Researcher: The target is the addiction module toxin RelE from Bdellovibrionales bacterium RBG_16_40_8, and the binder is a nanobody, numbered sequentially along its chain.

Target sequence: MSKRWGVELTAEAEKKLRVDFKSGVINPDDIKIIKRWIADVEELGIEFAQHKPDWRDHELDGQWKGHRAISFSFSGRVIYRIEDEKIVVRVVRVTADHDYKK

Starting nanobody: QVQLVESGGGLVQPGGSLRLSCVDSRSNVVILGDNWYRQAPGKERELVAALQLGVRTNYADSVKGRFTISRDNAKNTVYLQMRDLKPEDTAVYYCNLELLTGSDEDPWGQGTQVTVSS

Predicted complex (target, then binder):
Amino acid sequence: MSKRWGVELTAEAEKKLRVDFKSGVINPDDIKIIKRWIADVEELGIEFAQHKPDWRDHELDGQWKGHRAISFSFSGRVIYRIEDEKIVVRVVRVTADHDYKK
Amino acid sequence: QVQLVESGGGLVQPGGSLRLSCVDSRSNVVILGDNWYRQAPGKERELVAALQLGVRTNYADSVKGRFTISRDNAKNTVYLQMRDLKPEDTAVYYCNLELLTGSDEDPWGQGTQVTVSS
Repeated sequence: MSKRWGVELTAEAEKKLRVDFKSGVINPDDIKIIKRWIADVEELGIEFAQHKPDWRDHELDGQWKGHRAISFSFSGRVIYRIEDEKIVVRVVRVTADHDYKK
Repeated sequence: QVQLVESGGGLVQPGGSLRLSCVDSRSNVVILGDNWYRQAPGKERELVAALQLGVRTNYADSVKGRFTISRDNAKNTVYLQMRDLKPEDTAVYYCNLELLTGSDEDPWGQGTQVTVSS
């Protein structure tokens, strides 16, 4: 109750989401699942969401060191970082093309 | 908290045009949908036009070809361009945003009156 997490997308993540939605790479069903993850984070907290097996939440390395990913579909991933001082989960990328390391 | 302010309503003769505006105070929240609803006296509120993620539009059958929804992100404004207005378009028009958040509480404007009368 005393700590309420928010989820925010970077401008770059929002822009890519729009492009991928227009092309159909990300579809309305994907958006519903992403919104459910956001609800888990905002309602129950980031630590709860990280331990929910269905999200397959895990740390990334390399160029994404300090970031984590969850799965919303076979090929779909949300890449995020935690900004603990702001109590914000910052989504830096939403992708559905398998190769988010590019 | 996102706040919405509609404007552009008024009295117009049949066949006339109006452009409604809805200015939002969005801050770092992704808009999934921009919606215009209307409610005529004694009737239920109905969806008139929708713009999903800025790229997909949907219109009520009664307004197709006459109304156009669009968004200007630089101005944080969604528009409803209404042409060939008819008396049956008389209603209070409301804007509503669907937000990419975990909450079901999407914001609504207070409404703007459109009256189409001879």

Where is the site?

Modeller: It spans a helical surface, including target L17, F21, I31, K35, I38 and E42, and a neighbouring strand carrying V7 and L9. Every structure and outcome here comes from computation, with no affinity measured.

Researcher: What does the first candidate, R26H/G102R, do to the nanobody?

Modeller: It is predicted to be advantageous and becomes the baseline. In CDR1, R26 sits near target R18, whereas histidine makes no steady contact, so removing a repulsion may help. In CDR3, position 102 keeps its backbone hydrogen bond to target E42, while binder E98 gains a salt bridge to target K35 and T101 gains packing. Neither substitution can take sole credit.

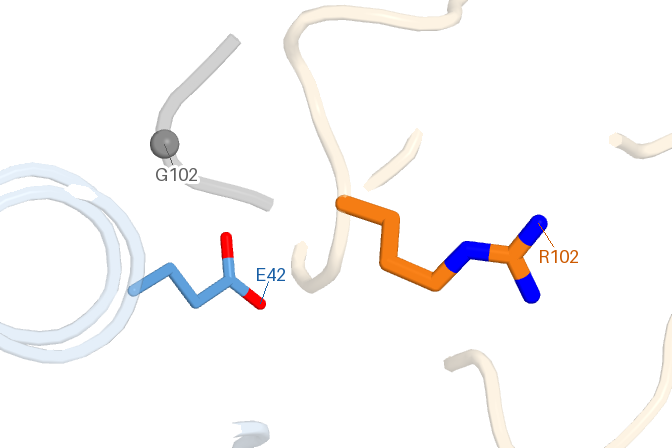
G102R beside target E42, with the old side chain gray, the new one orange and target residues blue. The close-ups each come from a single predicted structure, whose polar contacts are dashed; the description keeps to bonds found in a majority of the models.

Researcher: And G54S/L100F?

Modeller: This candidate is predicted to bind more weakly. S54 in CDR2 adds a hydrogen bond to target R18. In CDR3, L100 packs against target K35 and I38, and phenylalanine also reaches L17 and I34. These extra contacts leave the decline unexplained.

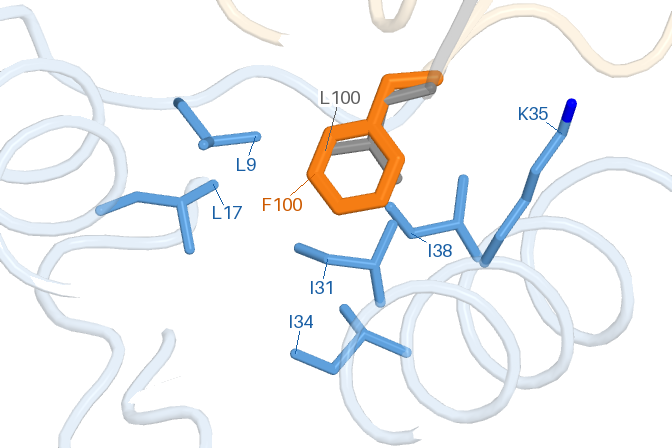
L100F among target L9, L17, I31, I34, K35 and I38.

Researcher: What about I31L/T101L?

Modeller: The pair is predicted to be severely damaging, and yields no reliable pose. Binder I31 only grazes target R18, but T101 rests against target V7 and I38. Leucine may be too bulky there, although either substitution could be responsible.

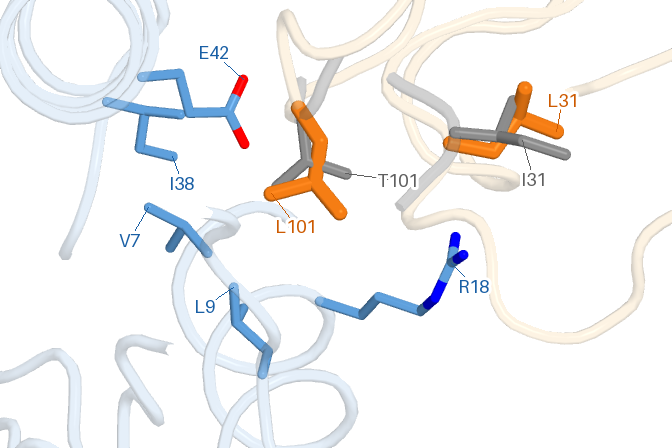
T101L and I31L with target V7, L9, R18, I38 and E42.

Researcher: How does L32Y fare?

Modeller: Tighter binding is predicted, so it joins the baseline. Leucine at this CDR1 position contacts target I31, and tyrosine reaches F21 as well. Covering more hydrophobic surface plausibly helps, even though the E98 salt bridge and binder L53's backbone hydrogen bond to target R18 disappear.

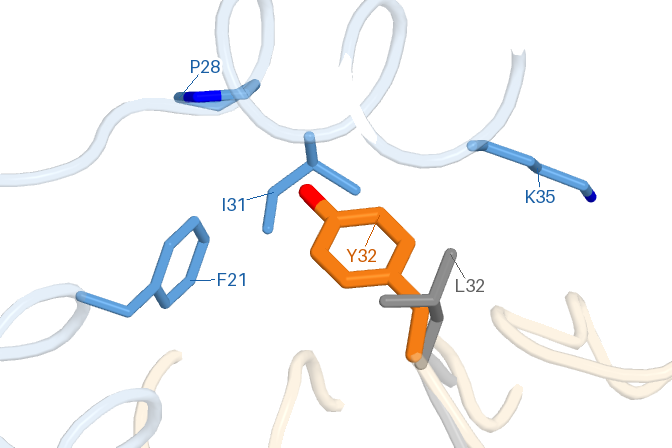
L32Y with target F21, P28, I31 and K35.

Researcher: What happens with L53E/D106S?

Modeller: Binding is predicted to be much weaker, with no dependable pose. L53 in CDR2 lies against target L17 and F21, a greasy setting for a carboxylate. Serine also cannot reproduce D106's salt bridge to target K35. Either loss might matter.

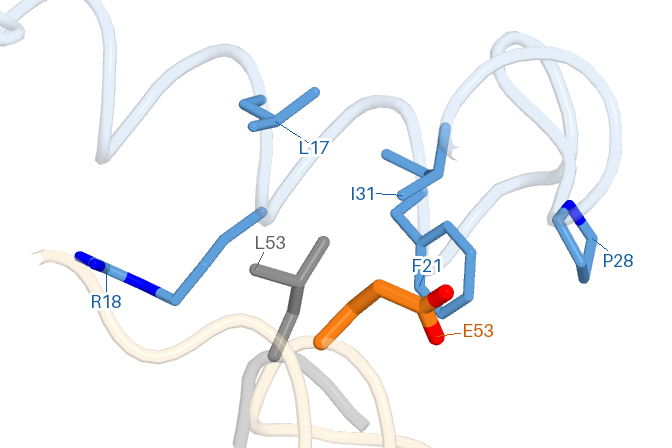
L53E, laid onto the earlier pose, with target L17, R18, F21, P28 and I31.

Researcher: And the reversion R102G?

Modeller: It is predicted to be tolerated, without a gain, so the baseline stays. Glycine makes the same backbone hydrogen bond to target E42, and binder S103 picks up a bond to target R4. The arginine side chain looks dispensable.

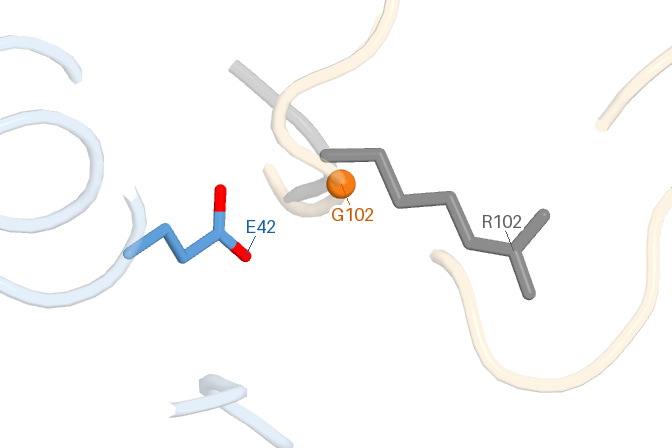
R102G beside target E42.

Researcher: What does Y32N do?

Modeller: The prediction is essentially unchanged, and tyrosine stays. Asparagine loses target F21 and scarcely meets I31, but binder L53 now packs against target I31, V55 against F21 and R56 against P28. CDR2 may compensate, so an aromatic ring at 32 is apparently not essential.

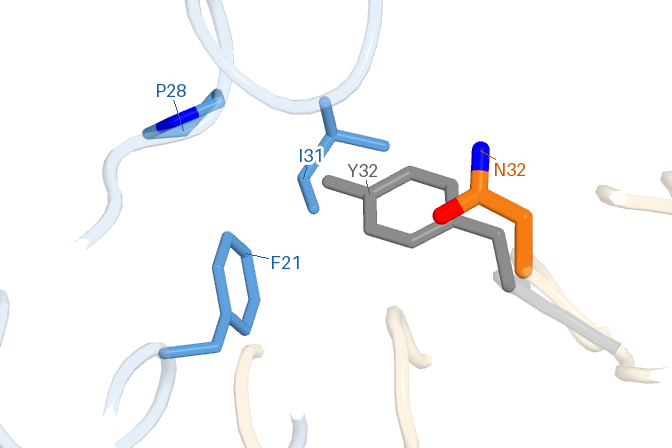
Y32N with target F21, P28 and I31.

Researcher: What about R102G/S103R?

Modeller: This candidate is predicted to bind more tightly, and both substitutions enter the baseline. S103 hydrogen-bonds to target E42 and E43 and touches A39. Arginine instead lies along target R4 and E42 and bonds to E42's backbone. Since R102G alone is neutral, the gain points to R103, whose packing and bonding perhaps outweigh the like charge of R4.

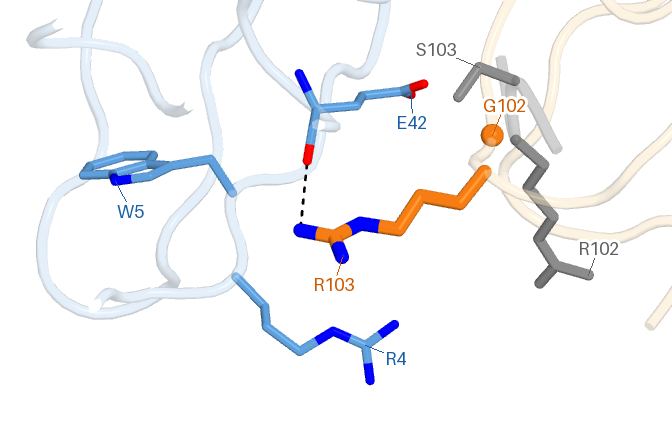
S103R and R102G with target R4, W5 and E42.

Researcher: How does L100Q compare?

Modeller: It is predicted to be strongly damaging. Glutamine trades leucine's packing on target K35 and I38 for a hydrogen bond to target V7's backbone. The pose shifts, and binder Y32, L53 and V55 each lose a hydrophobic contact. A polar amide seems a poor replacement here.

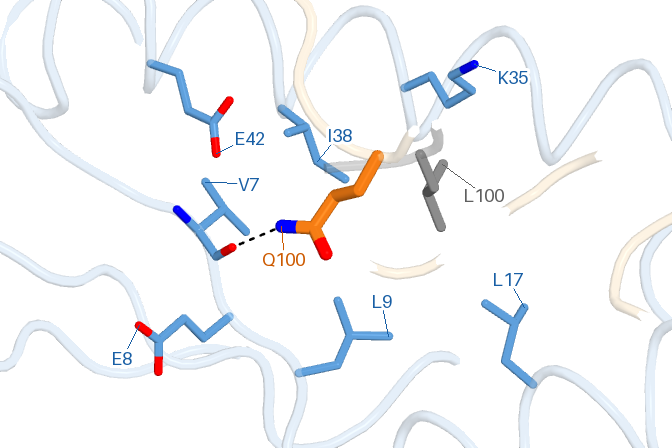
L100Q with target V7, E8, L9, L17, K35, I38 and E42.

Researcher: And V30H/L99E?

Modeller: Far weaker binding is predicted. V30 in CDR1 packs against target L9 and E14, and histidine forms hydrogen bonds to both. However, E99 loses L99's backbone bond to target K35 and forms no salt bridge in return, while binder L53 leaves target L17. Those losses may outweigh the new bonds.

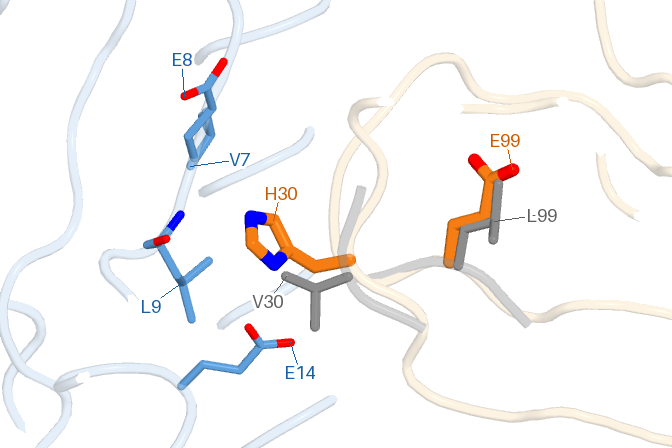
V30H and L99E with target V7, E8, L9 and E14.

Researcher: What comes of N28W/R103Y?

Modeller: The combination is predicted to be damaging. Binder position 28 stays peripheral, brushing target V7 instead of E8. Tyrosine at 103 retains packing on target R4 and E42 but lacks the bond to E42's backbone, which may contribute.

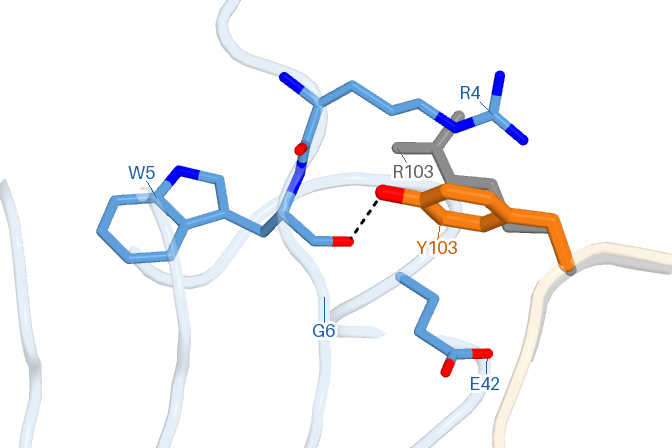
R103Y with target R4, W5, G6 and E42.

Researcher: What about Q52E/L100Y?

Modeller: It is predicted to bind far more weakly, and no trustworthy pose emerges. Q52 in CDR2 rests on target F21, where a charge may be unwelcome, and tyrosine may fit poorly in leucine's place against target K35 and I38. The effects cannot be separated.

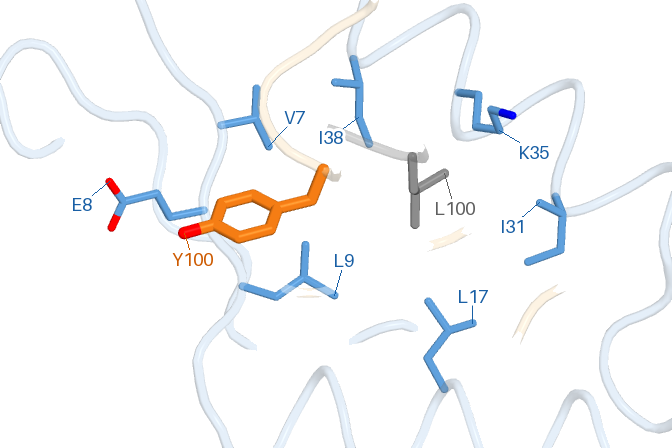
L100Y with target V7, E8, L9, L17, I31, K35 and I38.

Researcher: And L100T on its own?

Modeller: That is predicted to be highly damaging. The nanobody adopts a different pose, with threonine off target K35 and I38 and just skimming F21. As with glutamine, losing leucine's nonpolar shape appears to unsettle the whole interface.

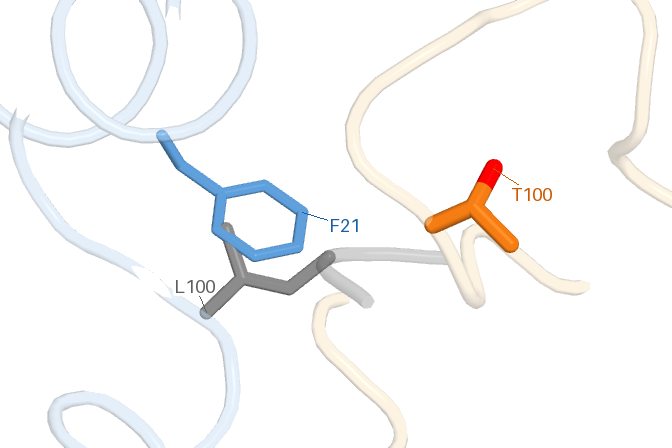
L100T beside target F21, with the old binder laid onto the new pose.

Researcher: How do the reversions Y32L/R103S fare?

Modeller: Together they are predicted to weaken binding greatly. Leucine keeps target I31 but loses F21, and serine gives up target R4 and E42, only brushing K35. Binder L53 and T101 also lose packing. This fits the earlier gains at both positions.

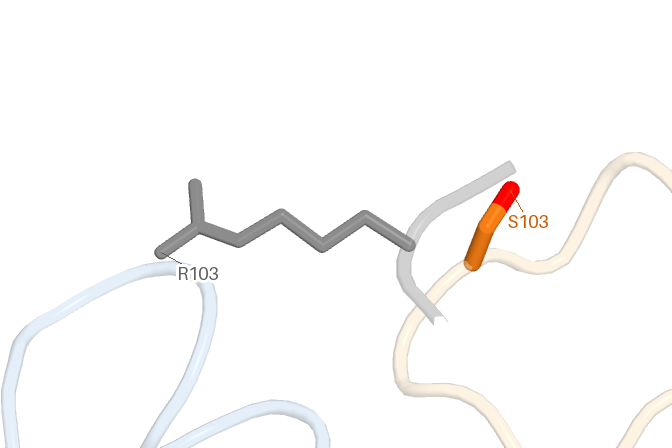
R103S, with no target residue close enough to be drawn.

Researcher: What does L100V/G102H do?

Modeller: A large loss of affinity is predicted. Histidine preserves the backbone bond to target E42 and adds packing on I38, A39 and E42. The shorter valine, though, hardly reaches target I38, and binder Y32, L53 and T101 each lose a contact. Valine is the likelier cause, though it is not isolated.

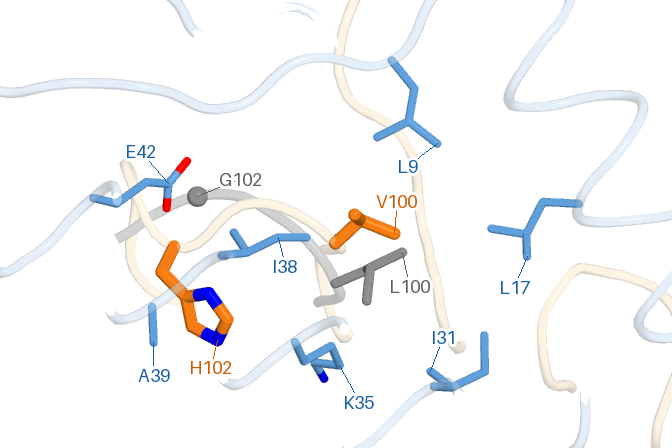
G102H and L100V with target L9, L17, I31, K35, I38, A39 and E42.

Researcher: And Y32Q/V55H?

Modeller: This pair is predicted to be very damaging. Glutamine leaves target F21 and I31 to hydrogen-bond with K35, while histidine keeps target F21 but exchanges K22 for P28. The pose moves, and binder R56 loses both its packing and its hydrogen bond at target F21. Disrupting that cluster may be the cost.

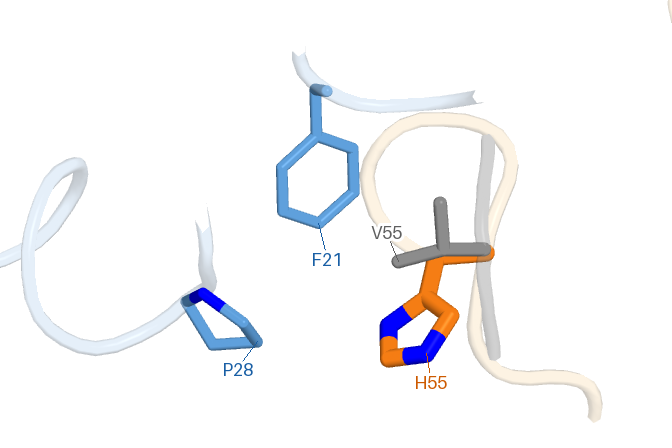
V55H with target F21 and P28.

Researcher: What about L100I/R103Y?

Modeller: It is predicted to bind much more weakly. Isoleucine only skims target I31, K35 and I38. Tyrosine still packs on target R4 and E42, but bonds to the backbone of W5 instead of E42. The drop exceeds that of N28W/R103Y, hinting that even leucine's isomer fits poorly.

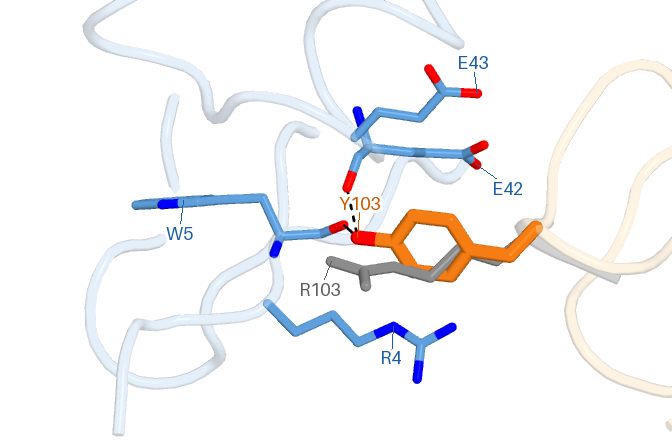
R103Y with target R4, W5, E42 and E43.

Researcher: Which design is best overall?

Modeller: The one carrying R26H/L32Y/S103R, with glycine restored at 102. It is predicted to bind far more tightly than the start, with a confidently modelled interface.

Final nanobody: QVQLVESGGGLVQPGGSLRLSCVDSHSNVVIYGDNWYRQAPGKERELVAALQLGVRTNYADSVKGRFTISRDNAKNTVYLQMRDLKPEDTAVYYCNLELLTGRDEDPWGQGTQVTVSS

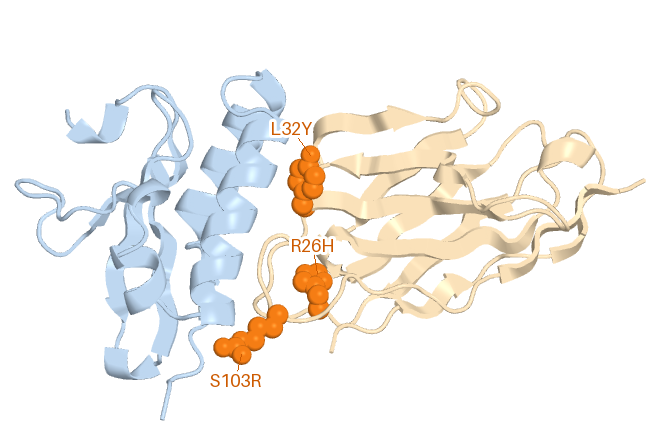
The final complex, with the target pale blue, the binder pale orange and side chains that differ from the start as orange spheres.

Researcher: So what does this target want from a binder?

Modeller: The predictions favor covering target F21 with binder Y32, Q52, L53, V55 and R56, with L53 also reaching target L17 and V30 meeting target L9 and E14. Tyrosine beats leucine at 32, though asparagine is tolerated.

In CDR3, they favor leucine at 100 against target K35 and I38, with threonine beside it at 101. Backbone hydrogen bonds run from binder 99 to target K35 and from 102 to target E42, and glycine suffices at 102. Arginine is preferred at 103, along target R4 and E42.

The clearest thing to avoid is a polar residue at 100. Other shapes there, acids at 52, 53 or 99, and arginine at 26 also look unfavorable, though that evidence comes from paired substitutions. Added hydrogen bonds do not appear to repay disturbed packing.